Q: The target is a PaREP1 domain containing protein from Pyrobaculum.

Target sequence: MFLVLVKSDSRELVKRLGRMVDGLELLEGVFLVWAPRDKVAKAVDAVKRNVIRRWEEEGRGPMFEVAVVELGEAQYKEVRPLAKAVVEKMAEALLEEMERLHEKMRSGDRKVLGWYRDVAARYQRLVDISLALDIEPSIMGRLRDKWKEVSLEAGRLR

Starting minibinder: SRLTAFSRRMIRFVIRYLADLGGSEESQLRKLKKIMKRRGASEEELEEIEREFYEEMEEFLEEERQ

Predicted structure:
Amino acid sequence: MFLVLVKSDSRELVKRLGRMVDGLELLEGVFLVWAPRDKVAKAVDAVKRNVIRRWEEEGRGPMFEVAVVELGEAQYKEVRPLAKAVVEKMAEALLEEMERLHEKMRSGDRKVLGWYRDVAARYQRLVDISLALDIEPSIMGRLRDKWKEVSLEAGRLR
Amino acid sequence: SRLTAFSRRMIRFVIRYLADLGGSEESQLRKLKKIMKRRGASEEELEEIEREFYEEMEEFLEEERQ
């Protein structure tokens, strides 16, 4: 497990790196990452090469600096409270979105399939994060129950 | 069949929350095994995790039918 610390004047590059390593952003530019070391290294190198190309082709470009710090179990335990706070907030926001989606579906709106797919992907992402980090959101049972309701309504509208 | 409490917690989490999200049981077991391998599980431990996963899944499905 790794902390990936990014200093850049490009928010785009920071987000790009975060997506490439499939990380959880704990703080701006600070990612918790559970990918293999070689995948993290390849992602960092790919972004660095992109920055170098911009400088070579345009004579200017963004600043981009990265530190990768490996975490053992003891170090992860100390970081875990921050990760838990982020996961809990994600879970709460997702439950609120499920509730809004469900209400819209019950009103008979048939233009919600894209929204339903987006919420499904977010729920899958939350479950994957929770598993990888060994963090169960306090409201996980409520999320599962609400998702069942949403899924039933989606089946009725199709 | 001497899995840690951690391994059993992870198995039950996958069964409880991933089963309703689509995908096959095989794909969900694959995600679990990938995470356990990264945390240092041996091939022997991964085989035991697979056996326990299917046993717990069968029990879970039986309970849902009741």
């Amino acid at each position: 497990m790794f902390l990936v610390l990014v200093k850049s004047d490009s928010r785009e590059l920071v987000k790009r790196l975060g997506r490439m390593v499939d990380g959880l952003e704990l703080l701006e530019g600070v990612f918790l990452v559970w990918a293999p070391r070689d995948k993290v290294a390849k992602a960092v190198d790919a972004v660095k090469r992109n920055v170098i190309r911009r400088w070579e082709e345009e004579g200017r470009g963004p600043m981009f600096e990265v530190a990768v710090v490996e975490l053992g179990e003891a170090q992860y335990k100390e970081v875990r409270p921050l990760a838990k706070a982020v996961v809990e907030k994600m879970a709460e926001a997702l439950l609120e979105e499920m509730e809004r989606l469900h209400e819209k579906m019950r009103s008979g709106d048939r233009k919600v399939l894209g929204w339903y797919r987006d919420v499904a992907a977010r729920y899958q992402r939350l479950v994957d994060i929770s598993l990888a980090l060994d963090i169960e959101p306090s409201i996980m049972g409520r999320l599962r129950d609400k998702w069942k309701e949403v899924s039933l309504e989606a089946g009725r509208l199709r | 069949s001497r899995l840690t409490a951690f391994s059993r917690r992870m198995i039950r989490f996958v069964i409880r929350y991933l089963a309703d999200l689509g995908g096959s049981e095989e794909s969900q077991l694959r995600k679990l095994k990938k995470i356990m391998k990264r945390r240092g599980a041996s091939e022997e431990e991964l085989e035991e995790i697979e056996r326990e996963f299917y046993e717990e899944m069968e029990e879970f499905l039986e309970e849902e039918r009741q």

A: All structures and effects on binding here are computed predictions, not measurements.

Q: What do the binder edits V14L, R38N and E58A do?

A: They bring a large predicted loss. In the parent sequence, V14 on helix 1 rests against target L131, R38 on helix 2 hydrogen-bonds to the backbone of target W34, and E58 on helix 3 makes no lasting contact. The variant cannot be placed reliably on the target, so the cause is unclear.

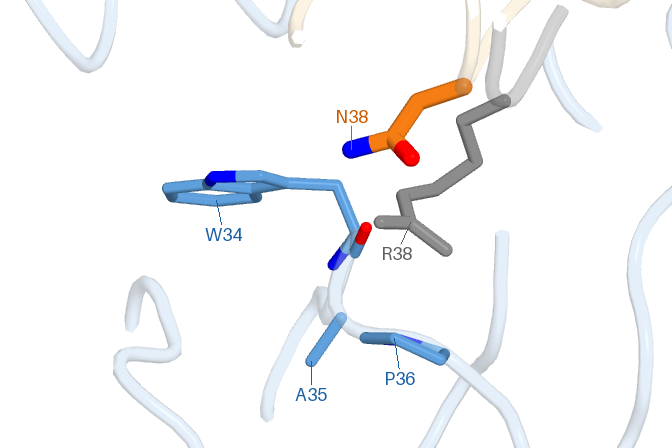
R38N overlaid on the parent's pose near target W34, A35 and P36, with the old side chain gray, the new one orange and target residues blue. The close-ups each come from a single predicted structure, whose polar contacts are dashed; only those that persist from model to model count as bonds in the text.

Q: What about M10T with R16Y, both on helix 1?

A: Predicted affinity falls. Originally, M10 lies against target L131 and R16 has a backbone hydrogen bond with target R144. No dependable binding position emerges for the variant, and either edit could be responsible.

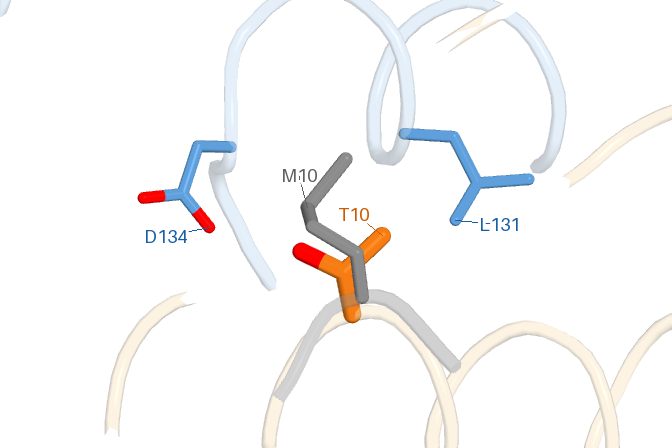
M10T beside target L131 and D134.

Q: And M10R with K31H?

A: This pair is expected to hurt, and its placement is uncertain. Arginine brings charge to where methionine meets target L131, while a short, mostly neutral histidine probably cannot keep the salt bridge from K31 on helix 2 to target D128.

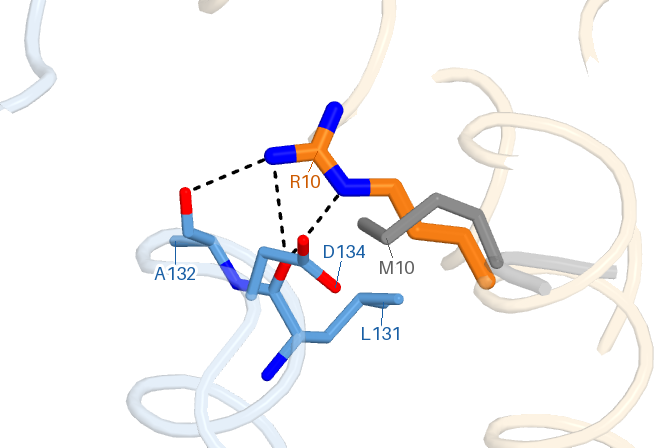
M10R near target L131, A132 and D134.

Q: How do I35V and E64Q fare?

A: They give a predicted gain and enter the parent sequence. On helix 2, the smaller valine keeps isoleucine's contacts with target L131 and A132. On helix 3, E64 grazes target R144, whereas glutamine has no regular partner. These contacts do not explain the gain.

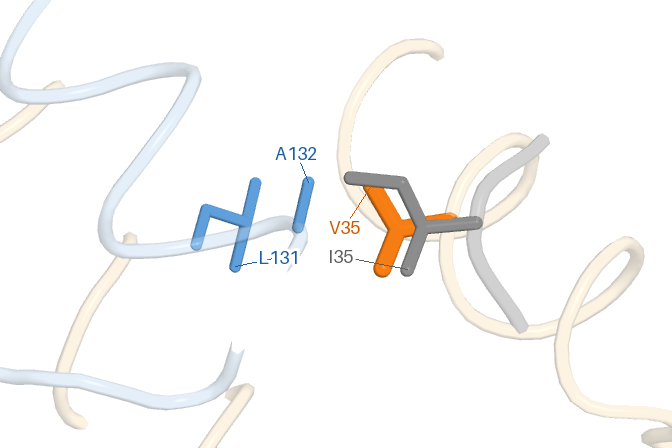
I35V beside target L131 and A132.

Q: What does M10G do alone?

A: Predicted binding is about unchanged, so the parent keeps M10. Methionine lies against target L131 and D134, while glycine only brushes L131. Binder F13 picks up a contact with target M140, which may compensate.

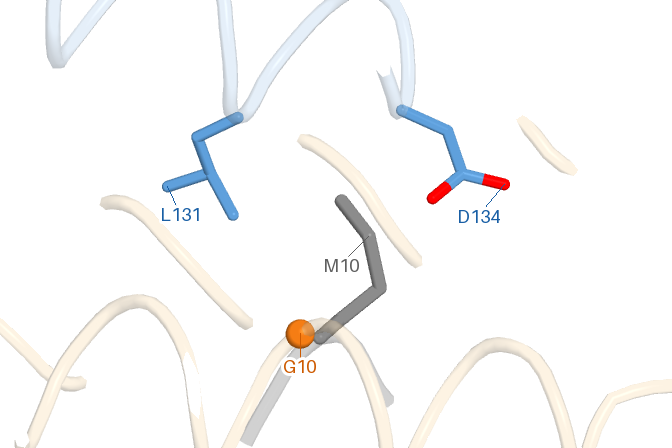
M10G with target L131 and D134.

Q: What if V14L and R38N come without E58A?

A: Predicted affinity falls sharply, with no trustworthy bound arrangement. In the parent, V14 touches target L131 and R38 leans on target W34. The loss evidently does not require E58A, but the other two edits are not separated here.

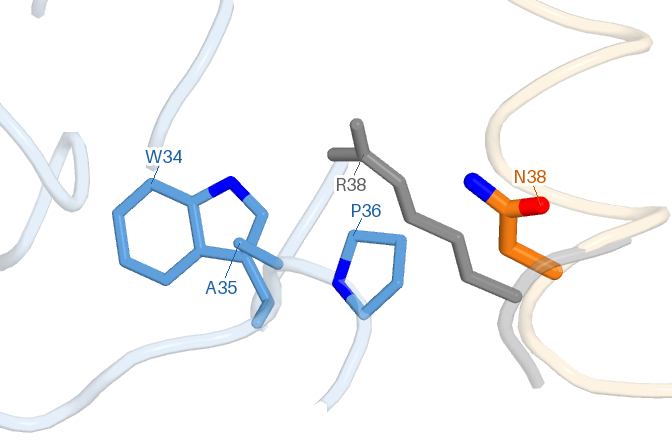
R38N near target W34, A35 and P36.

Q: What comes of F6S, F13Y and R39W?

A: The predicted effect is strongly negative. The parent has F6 against target D134, R39 in a salt bridge with target E73, and F13 nestled among target V127, S130, L131 and E136. An added hydroxyl might suit that partly nonpolar site poorly, but with three edits and no reliable placement this is conjecture.

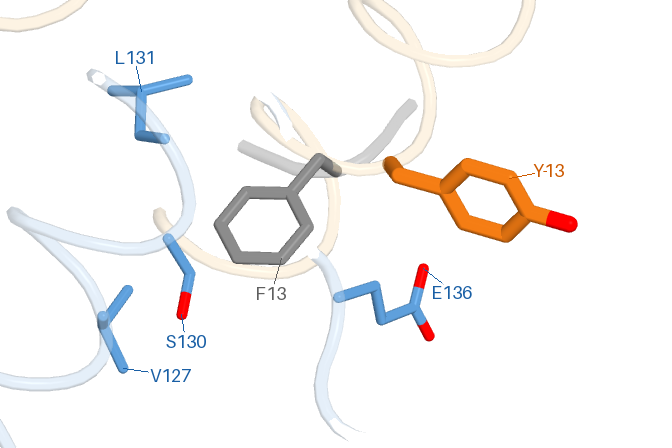
F13Y overlaid on the parent's pose among target V127, S130, L131 and E136.

Q: And F6R, R9T and F13T, all along helix 1?

A: They are predicted to weaken binding greatly, leaving no convincing complex. Threonine is probably too short to keep R9's salt bridge to target D134, or to replace the F13 ring over target V127 and L131. The F6 ring beside target D134 is also gone, so the blame cannot be divided.

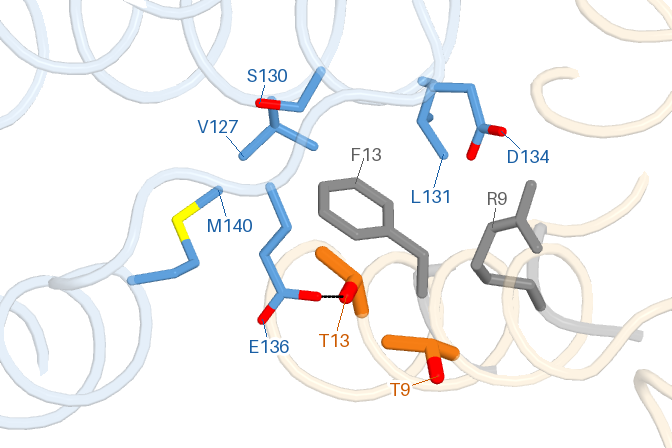
F13T and R9T with target residues including V127, L131, D134 and E136.

Q: What does L61K do?

A: Predicted affinity rises, and K61 is carried forward. Neither residue at this helix 3 position engages the target consistently, so contacts offer no explanation. Lysine may simply suit the binder's surface better than a greasy leucine.

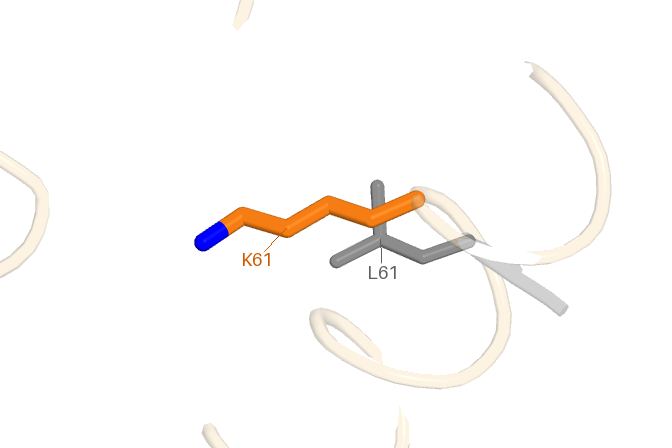
L61K, with no target residue near enough to draw.

Q: How about F13N with L21I?

A: The result is a large predicted loss, with no clear docking position. In the parent, F13 covers the patch around target L131, and L21, further along helix 1, meets target Y123, Q124 and V127. A small polar asparagine likely gives up hydrophobic burial, and isoleucine's different branching may add to the cost.

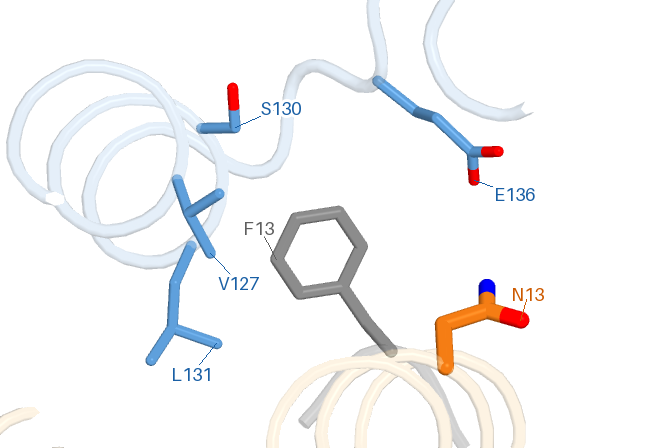
F13N overlaid on the parent's pose near target V127, S130, L131 and E136.

Q: What happens with F6L and R39W?

A: They are predicted to strengthen binding, and both join the parent sequence. Leucine keeps phenylalanine's contact with target D134. Tryptophan on helix 2 trades arginine's salt bridge with target E73 for packing against E73 and Y76, while binder R2 takes over that salt bridge. The design may thus gain buried surface without losing a charge pair, though neither edit is isolated.

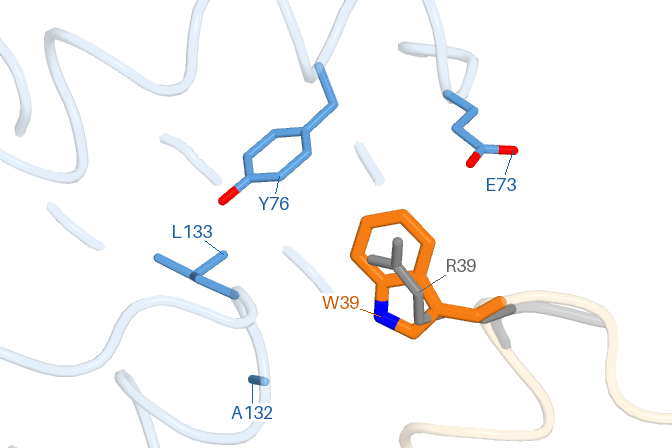
R39W among target E73, Y76, A132 and L133.

Q: What about F13Y with L18G?

A: The predicted effect is negative. Tyrosine still meets target S130, L131 and E136, but both edited helix 1 positions lose contact with target V127. Binder Y17 now reaches that valine, apparently without making up the difference. Glycine may also loosen the helix.

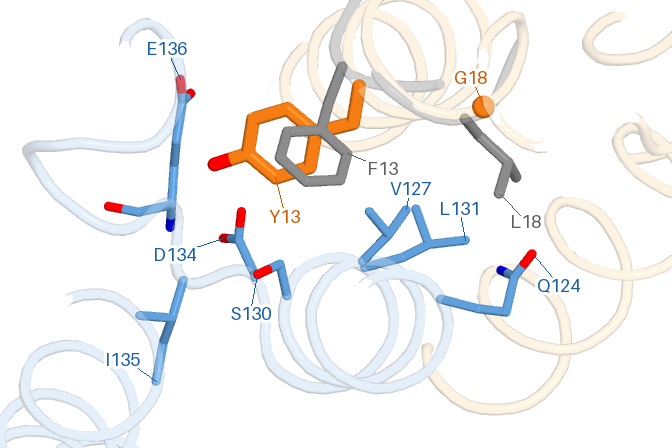
F13Y and L18G with target residues including V127, S130, L131 and E136.

Q: And D20G, G23L and E25D?

A: Together they are expected to hurt badly, and where the variant sits is unresolved. Glycine removes the helix 1 carboxylate that pairs with target R144 and K148, a plausible cost. G23 in the loop and E25 on helix 2 have no regular target partners, though replacing a loop glycine could strain the turn.

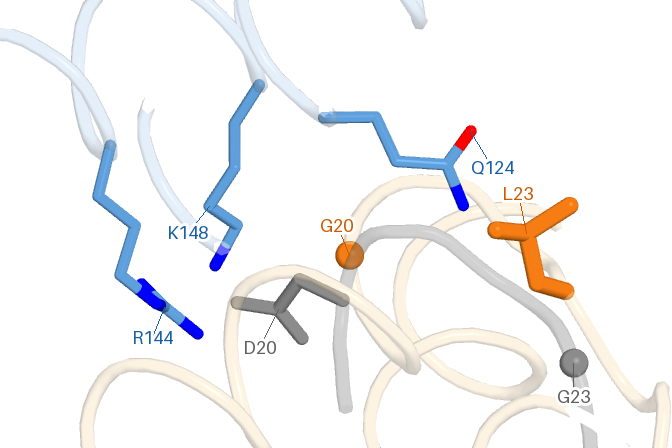
D20G and G23L near target Q124, R144 and K148.

Q: What do R16E and the reversal V35I do?

A: They make little predicted difference and are not kept. Glutamate removes a positive charge close to target R144, but also loses the backbone hydrogen bond to it and only skims it, so the effects may cancel. Isoleucine meets target L131 and A132 as valine does, and binder F13 adds target M140.

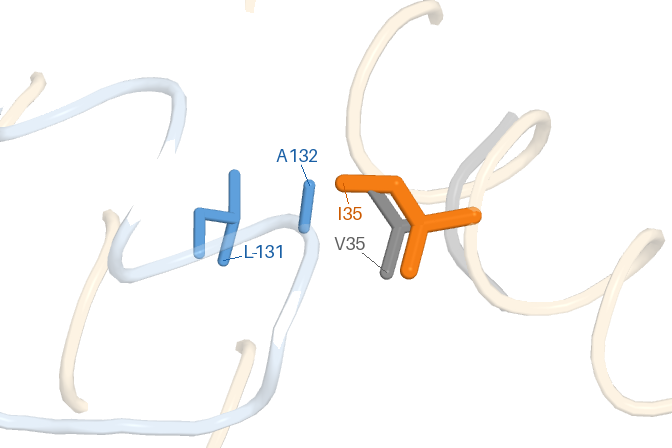
V35I beside target L131 and A132.

Q: How do S7A, E25D and R38N fare?

A: This set is expected to help, and it becomes the parent sequence. R38 leans on target W34 and hydrogen-bonds to the backbone of target A132; the shorter asparagine bonds to the W34 backbone instead. Binder F13 also gains target M140. Binder positions 7 and 25 stay off the interface, although alanine may steady helix 1. No single edit can take the credit.

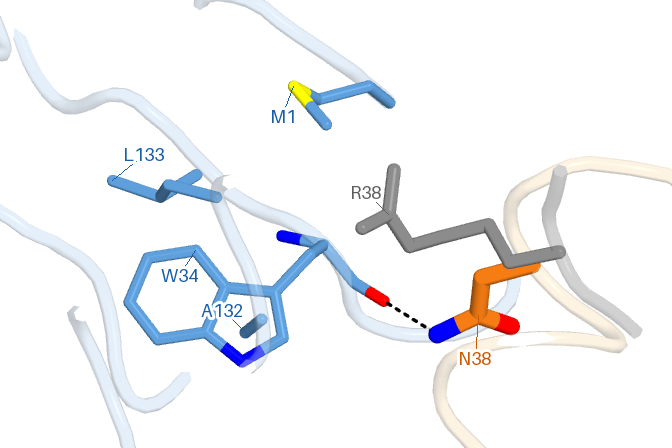
R38N among target M1, W34, A132 and L133.

Q: What does V14L do by itself?

A: It is predicted to weaken binding. Both side chains touch target L131, so the contacts alone give no reason, but the larger leucine may crowd the site. That would fit the earlier losses involving V14L, though those are larger.

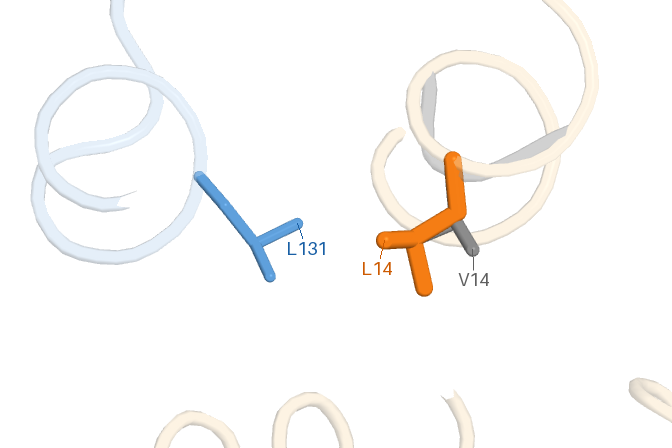
V14L beside target L131.

Q: And D25E with S27A?

A: Predicted affinity stays about level, and the parent sequence stands. Neither helix 2 position holds on to the target before or after. Binder R16 regains its backbone hydrogen bond with target R144, to no evident benefit.

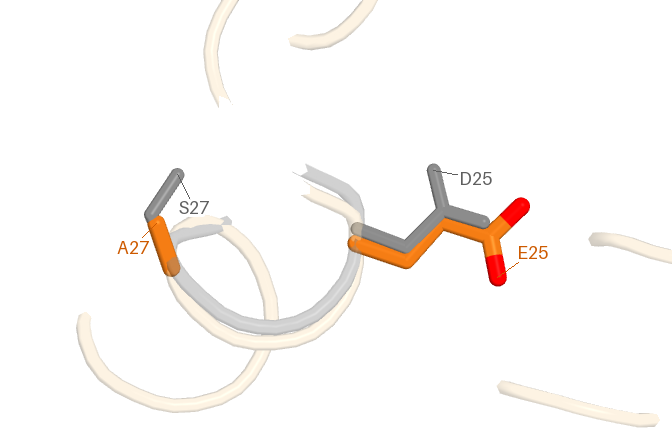
D25E and S27A, with no target residue within drawing range.

Q: What if V14L is paired with E55R?

A: That gives a predicted loss. Leucine, like valine, rests on target L131, and position 55 on helix 3 has no stable target contact as either residue. Since V14L alone is unfavorable, it is the likelier cause.

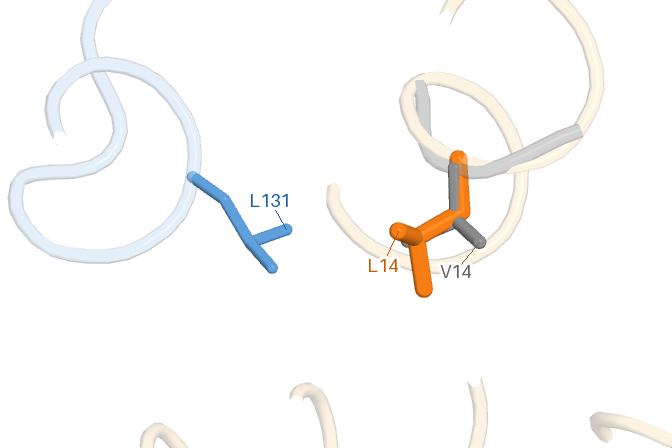
V14L next to target L131.

Q: What about G23L with E52D?

A: Predicted affinity falls. Unlike glycine, the loop leucine just grazes target Q124, while position 52 on helix 3 stays uninvolved. Binder F13 loses target M140, binder D20 switches its salt bridge from target K148 to R144, and binder R16 gains a backbone hydrogen bond with R144. Losing the flexible glycine may shift how helix 1 sits, though E52D cannot be excluded.

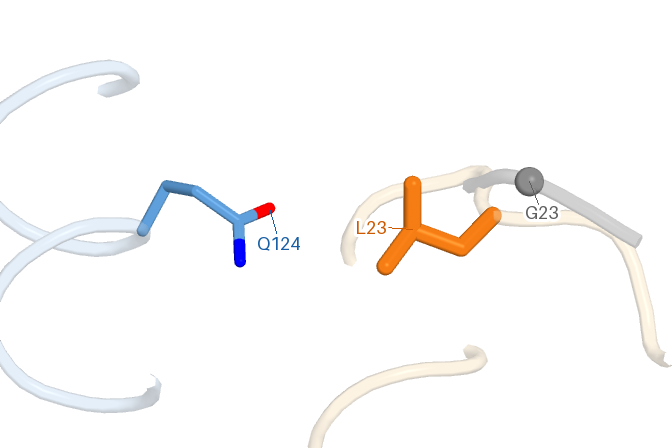
G23L beside target Q124.

Q: Which design is best overall?

A: It is the parent sequence carrying F6L, S7A, E25D, I35V, R38N, R39W, L61K and E64Q. It shows a large predicted gain over the start, and its interface is modelled with confidence.

Final sequence: SRLTALARRMIRFVIRYLADLGGSDESQLRKLKKVMKNWGASEEELEEIEREFYEEMEEFKEEQRQ

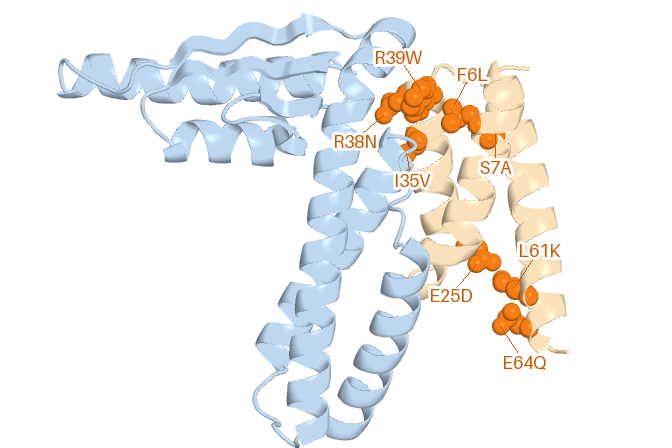
The whole final complex, with the target pale blue, the binder pale orange and side chains that differ from the start as orange spheres.

Q: What does this target want from a binder?

A: The predictions favor a hydrophobic face over target V127 and L131. On the binder, that means phenylalanine at 13, a compact valine at 14, leucines at 18 and 21, and valine or isoleucine at 35. Binder M10 joins this face, but its side chain appears dispensable.

Around that patch they favor complementary charges, with binder R2, R9, K31 and D20 meeting target E73, D134, D128 and K148, respectively. Binder Y17 hydrogen-bonds to target E136 and lies against M140 and R144. The best design also sets L6 against target D134, a small polar N38 at the backbone of target W34, and a broad W39 ring against target M1 and Y76, though each arrives with other edits.

The predictions disfavor leucine at binder position 14, the one loss traced to a single edit. Every variant replacing F13, G23, L18, D20, L21, R9 or K31 also loses predicted affinity, but always alongside other edits, so those warnings are less certain. Positions outside the interface deserve attention too, as the predicted gain from L61K shows.